The chemical problem at this site was to cover aromatic and aliphatic side chains while accommodating the charged and polar groups scattered among them. The target was a bacterial transcription activator effector binding domain-containing protein from the Terrabacteria group, possibly a single domain of it.

Target sequence: MPYKATIVDLPDLRLMVSRASEFPGGLKAAWDGLESRLSSLKGRKFYGVSRYEGSQVAYFTGVEPLSDEEVTALGLPTMMVKGGKHARAKLLDWPNHTDKIGQIFGELTRDFPMDPTGWALEYYRSQSELHLLMPLAGPKA

The starting design was a 72-residue minibinder: MSRRERKEELQEELMDIIYELPALYMLRLYYKAFYGDGLSEEERKEVEEIFKRMIEELEEKAEELQEELKKV

All structures and binding outcomes here were computed, and none came from an assay. The binder's first helix, which held every edited position, made most of the contacts. Each candidate was built on the template, the best design so far.

## Candidate 1

Note on D to Q at position 16: predicted binding went up. The binder's aspartate had only grazed target G102 and Q103, whereas glutamine settled against G102, and binder E12 gained a salt bridge to target R110. A longer, neutral side chain may have suited the exposed backbone at this glycine. This became the template.

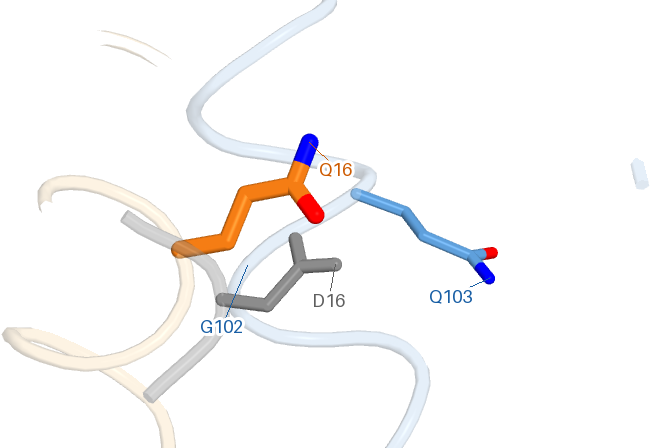
D to Q at position 16 beside target G102 and Q103, with the old side chain gray, the new one orange and target residues blue. Here and below, any dashes link polar atoms that lie close in one sampled model; only those that persist from model to model count as bonds in the text.

## Candidate 2

Q to P at position 16 and Y to R at position 19, versus the template: a predicted tie. Proline still touched target G102. Arginine kept target F105 and traded tyrosine's contacts with A120 and E122 for I101, G102 and a hydrogen bond to S50, perhaps an even exchange. The template stayed.

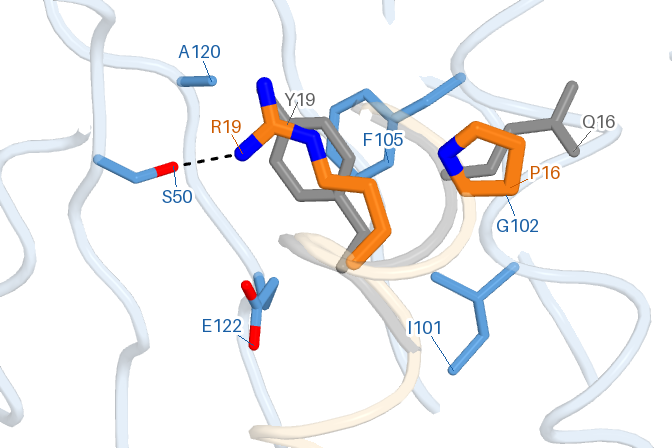
Edits at positions 16 (Q to P) and 19 (Y to R), with target S50, G102 and F105.

## Candidate 3

The variant with Y to D at position 19 and Y to F at position 25 was predicted to bind less strongly. Phenylalanine retained target L27, K28 and W31. Aspartate no longer reached target A120 or E122, and a short acid plausibly fitted poorly beside I101 and F105, though neither edit was isolated.

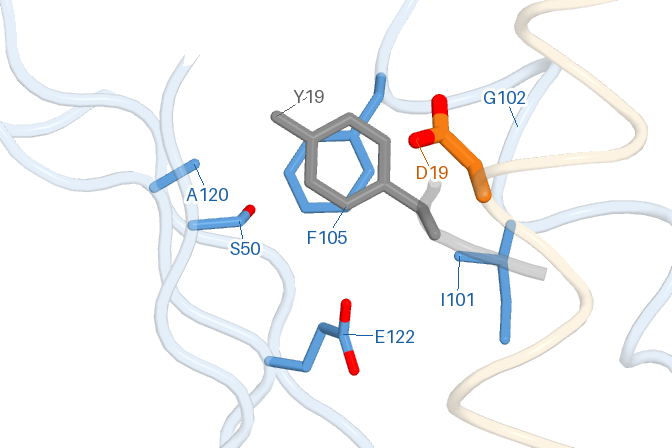
Y to D at position 19, with target I101, F105, A120 and E122.

## Candidate 4

For L to T at position 24, Y to I at position 25 and F to T at position 34, the computed change in binding was a decrease. T24 scarcely reached target T98, while I25 kept tyrosine's partners. T34 hydrogen-bonded to target Q127 but gave up L41 and K42. Reduced nonpolar coverage was a possible cause.

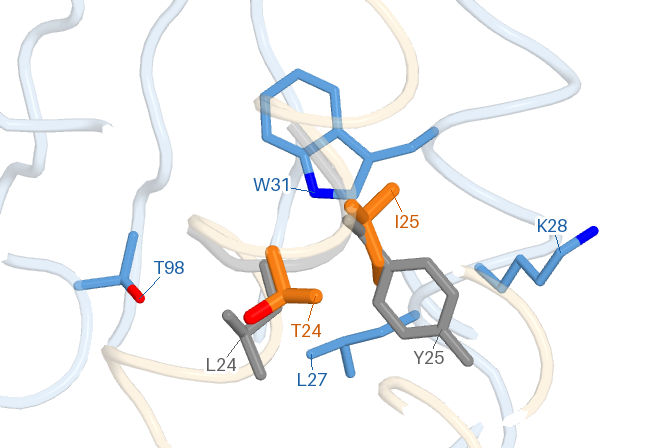
Edits at positions 24 (L to T) and 25 (Y to I), with target T98, L27 and W31.

## Candidate 5

For Q to R at position 11 with A to E at position 33, predicted binding was higher. Position 11 kept its backbone hydrogen bond to target Y52. Alanine had just brushed target L41; glutamate lay against it and hydrogen-bonded to its backbone and to S40. Those bonds may have outweighed repulsion from nearby target E35. Both edits entered the template.

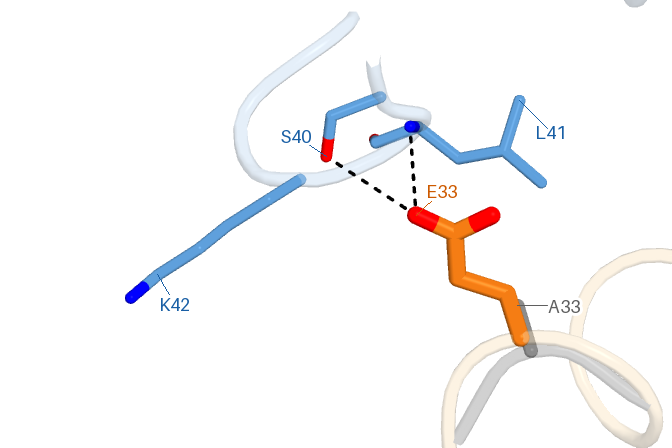
A to E at position 33, with target S40, L41 and K42.

## Candidate 6

With F to Y at position 34, the modelled interaction was preserved. The ring lost target L41 but stayed against K42 and Q127, and the added hydroxyl found no hydrogen-bond partner on the target. The template was unchanged.

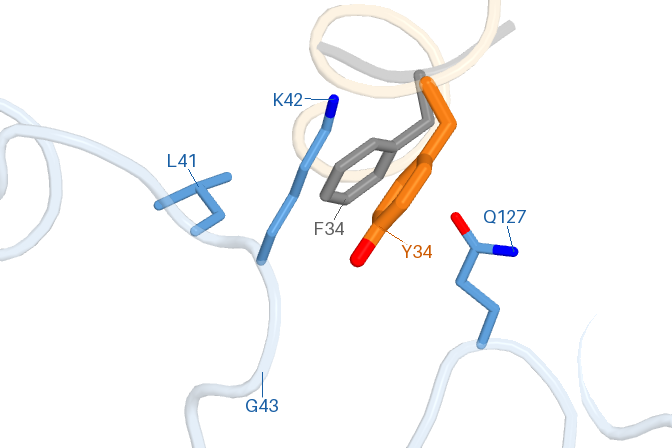
F to Y at position 34, with target L41, K42 and Q127.

## Candidate 7

Note on I to K at position 18, L to K at position 27 and E to T at position 33: predicted binding went down. Both lysines kept the old contacts and added hydrogen bonds, to target S50 and the P95 backbone respectively. Threonine lost both of glutamate's hydrogen bonds. That loss, or placing charges against aromatic surfaces, could have been responsible.

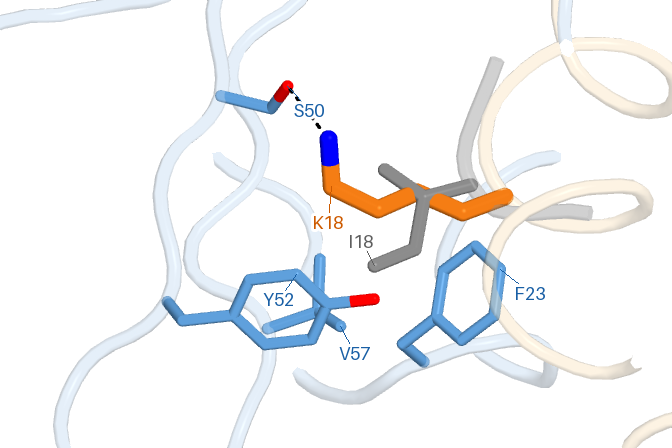
I to K at position 18, with target F23, S50, Y52 and V57.

## Candidate 8

E to N at position 20 and Y to D at position 25, versus the template: the predicted advantage went to the template. Asparagine left target T98 and hydrogen-bonded to the backbone of D99 and G102. Aspartate lost target L27 and put a charge beside W31, a desolvation cost those bonds may not have repaid.

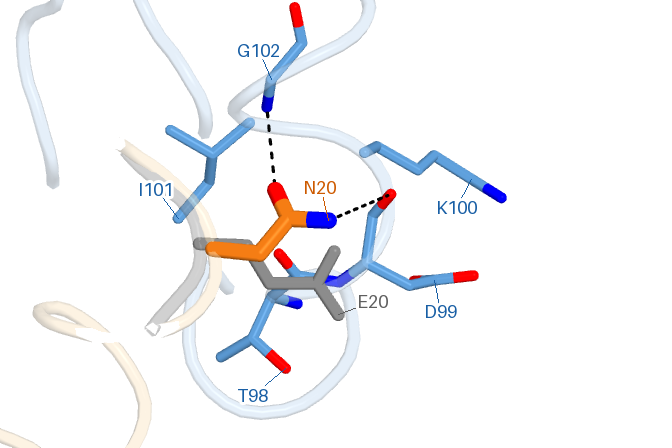
E to N at position 20, with target T98, D99 and G102.

## Candidate 9

The variant with Y to W at position 19, L to V at position 24 and L to A at position 27 was expected to bind about as strongly as the template. Tryptophan kept only target F105, losing A120 and E122. Valine still met target T98, and alanine still met W94 and P95. The smaller side chains seemed tolerable here, but no edit was retained.

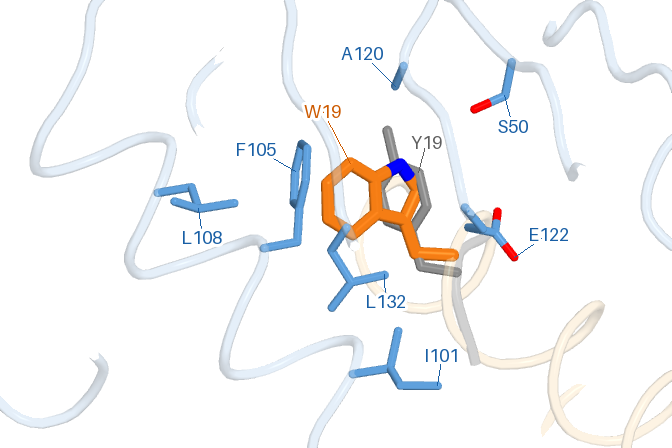
Y to W at position 19, with target F105, A120 and E122.

## Candidate 10

For E to L at position 33, the computed change in binding was a large decrease. Leucine made no lasting target contact, forfeiting the hydrogen bonds to target S40 and the L41 backbone. This single edit suggested that accepting those bonds mattered more than offering hydrophobic surface or escaping the charge of target E35.

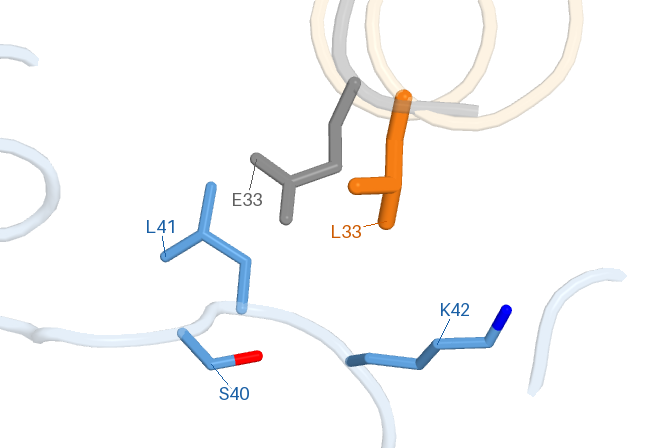
E to L at position 33, with target S40, L41 and K42.

## Candidate 11

For L to P at position 24 with Y to F at position 25, predicted binding was lower. Phenylalanine kept tyrosine's partners, but the new proline lost target T98. Lacking an amide hydrogen, it may also have distorted the helix, consistent with binder P22 losing its backbone hydrogen bond to target W31.

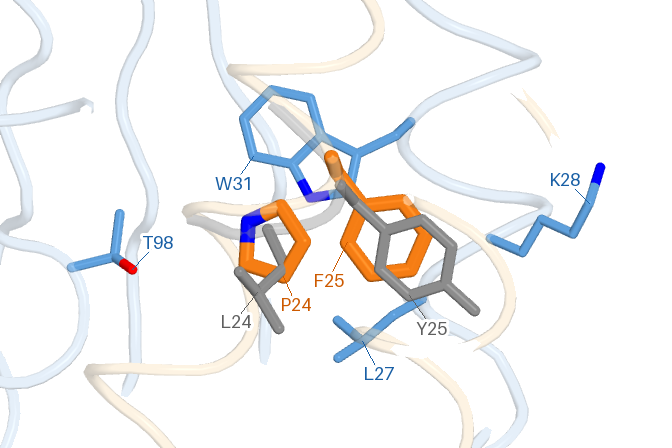
Edits at positions 24 (L to P) and 25 (Y to F), with target T98, L27 and W31.

## Candidate 12

With L to M at position 14 and Q to R at position 16, the modelled interaction held steady. Methionine shifted from target Y52 to F23, swapping one ring for another. Arginine rested on target G102 as glutamine had, with no new salt bridge. The template stayed.

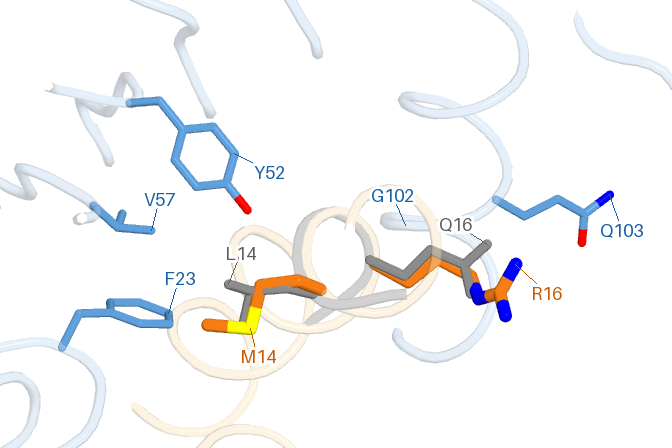
Edits at positions 14 (L to M) and 16 (Q to R), with target F23, Y52 and G102.

## Candidate 13

Note on L to F at position 29: predicted binding went down. The ring kept target W31 and E35 and added D32, but binder P22 lost its contact with target L27 and its hydrogen bond to W31. The extra bulk may have nudged the helix out of place.

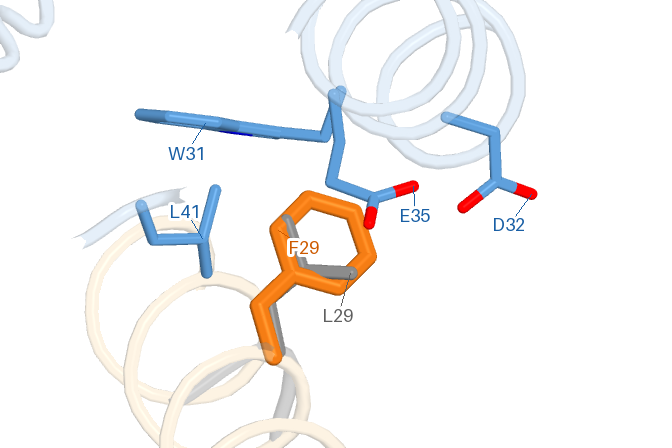
L to F at position 29, with target W31, D32 and E35.

## Candidate 14

M to A at position 26 and L to A at position 27, versus the template: a large predicted advantage to the template. Methionine had reached among target W31, F46, W94 and Y124; alanine fell short of F46, probably leaving a cavity. A27 kept target W94 and P95 and had been tolerated in candidate 9, making position 26 the likelier cause.

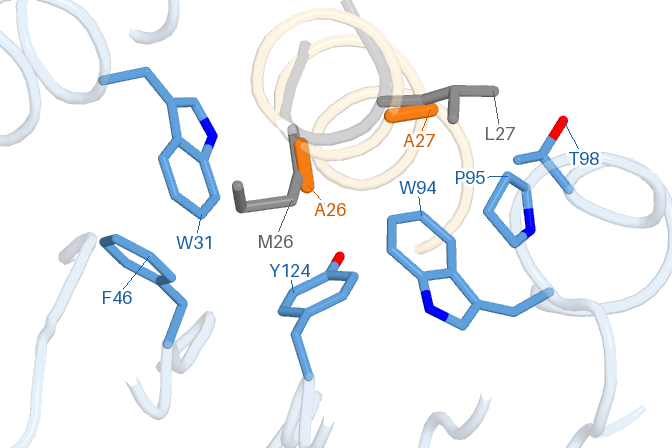
Edits at positions 26 (M to A) and 27 (L to A), with target W31, F46, W94 and Y124.

## Candidate 15

The variant with L to M at position 21 and E to K at position 33 was predicted to bind far less strongly. Methionine kept target L27 and added P24. Lysine touched target L41 and K42 but could not accept glutamate's hydrogen bonds. As in candidate 10, losing them was the likely cost.

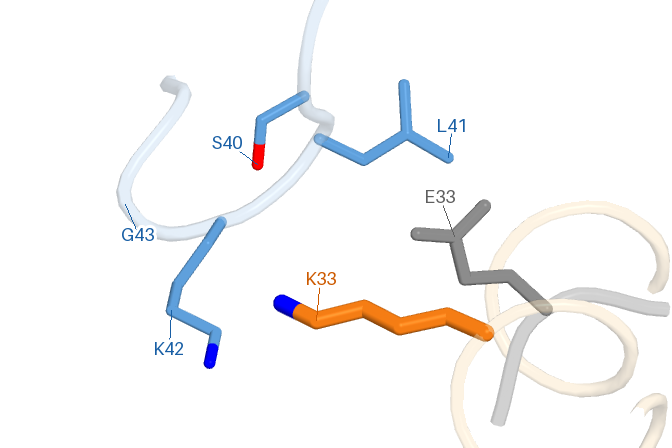
E to K at position 33, with target S40, L41 and K42.

## Candidate 16

For L to V at position 14 and Y to E at position 35, the computed change in binding was a decrease. Leucine had leaned on target Y52, and tyrosine had hydrogen-bonded to target Q127. Neither shorter replacement held a target contact, so either loss could have contributed.

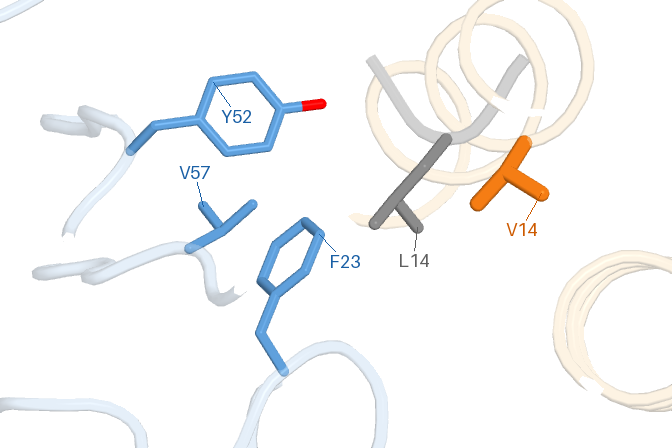
L to V at position 14, with target F23, Y52 and V57.

## Candidate 17

For R to V at position 11 with Y to W at position 19, predicted binding was higher. Valine replaced a backbone hydrogen bond to target Y52 with nonpolar contact. Tryptophan kept target F105, A120 and E122 and reached L108, L132 and L133. It had not done so in candidate 9, so its fit apparently depended on the surrounding binder sequence. Both edits entered the template.

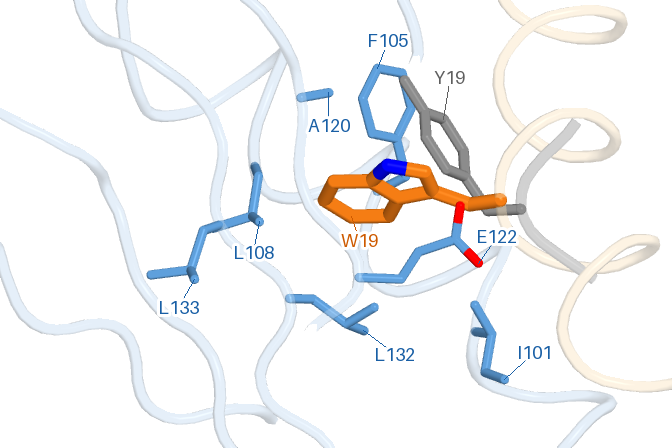
Y to W at position 19, with target F105, L108, L132 and L133.

## Candidate 18

With P to G at position 22, Y to L at position 25 and F to Y at position 34, the modelled interaction was strengthened. Glycine lost proline's backbone hydrogen bond to target W31 and only skimmed L27 and Y59. Leucine kept target L27, K28 and W31, and Y34 let go of target L41, as in the neutral candidate 6. These contacts did not explain the gain, though removing a mid-helix proline may have let the helix reseat. All three edits were kept.

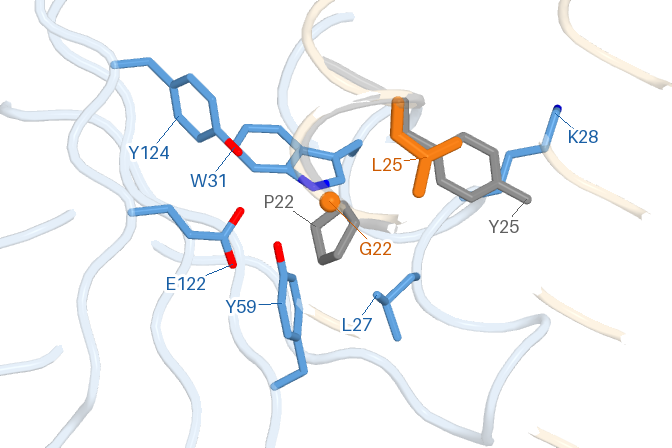
Edits at positions 22 (P to G) and 25 (Y to L), with target L27, W31 and Y59.

## The resulting design

Candidate 18 was the best overall, with a confidently modelled interface and far better predicted binding than the start. It carried V11, Q16, W19, G22, L25, E33 and Y34.

Final sequence: MSRRERKEELVEELMQIIWELGALLMLRLYYKEYYGDGLSEEERKEVEEIFKRMIEELEEKAEELQEELKKV

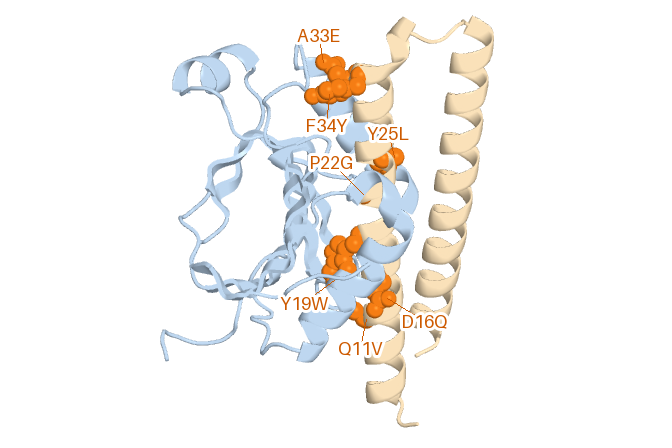
The final complex, with the target pale blue, the binder pale orange and side chains that differ from the start as orange spheres.

## What this target wants

The predictions favored a helix with a nonpolar face and well-placed polar anchors. The clearest preference was glutamate at binder position 33, accepting hydrogen bonds from target S40 and the L41 backbone. Position 26 appeared to need a long hydrophobic side chain within the aromatic cluster of target W31, F46, W94 and Y124. At position 29, leucine suited target W31 better than phenylalanine, and at 16, glutamine suited target G102 better than aspartate.

With less certainty, since these edits came in groups, the predictions favored a large side chain at 19 against target F105, valine at 11 against target Y52, and glycine at 22 with leucine at 25. Either phenylalanine or tyrosine served at 34.

They disfavored leucine at 33 and extra bulk at 29. Combinations containing lysine or threonine at 33, alanine at 26, aspartate at 19 or 25, or proline at 24 were also predicted to weaken binding.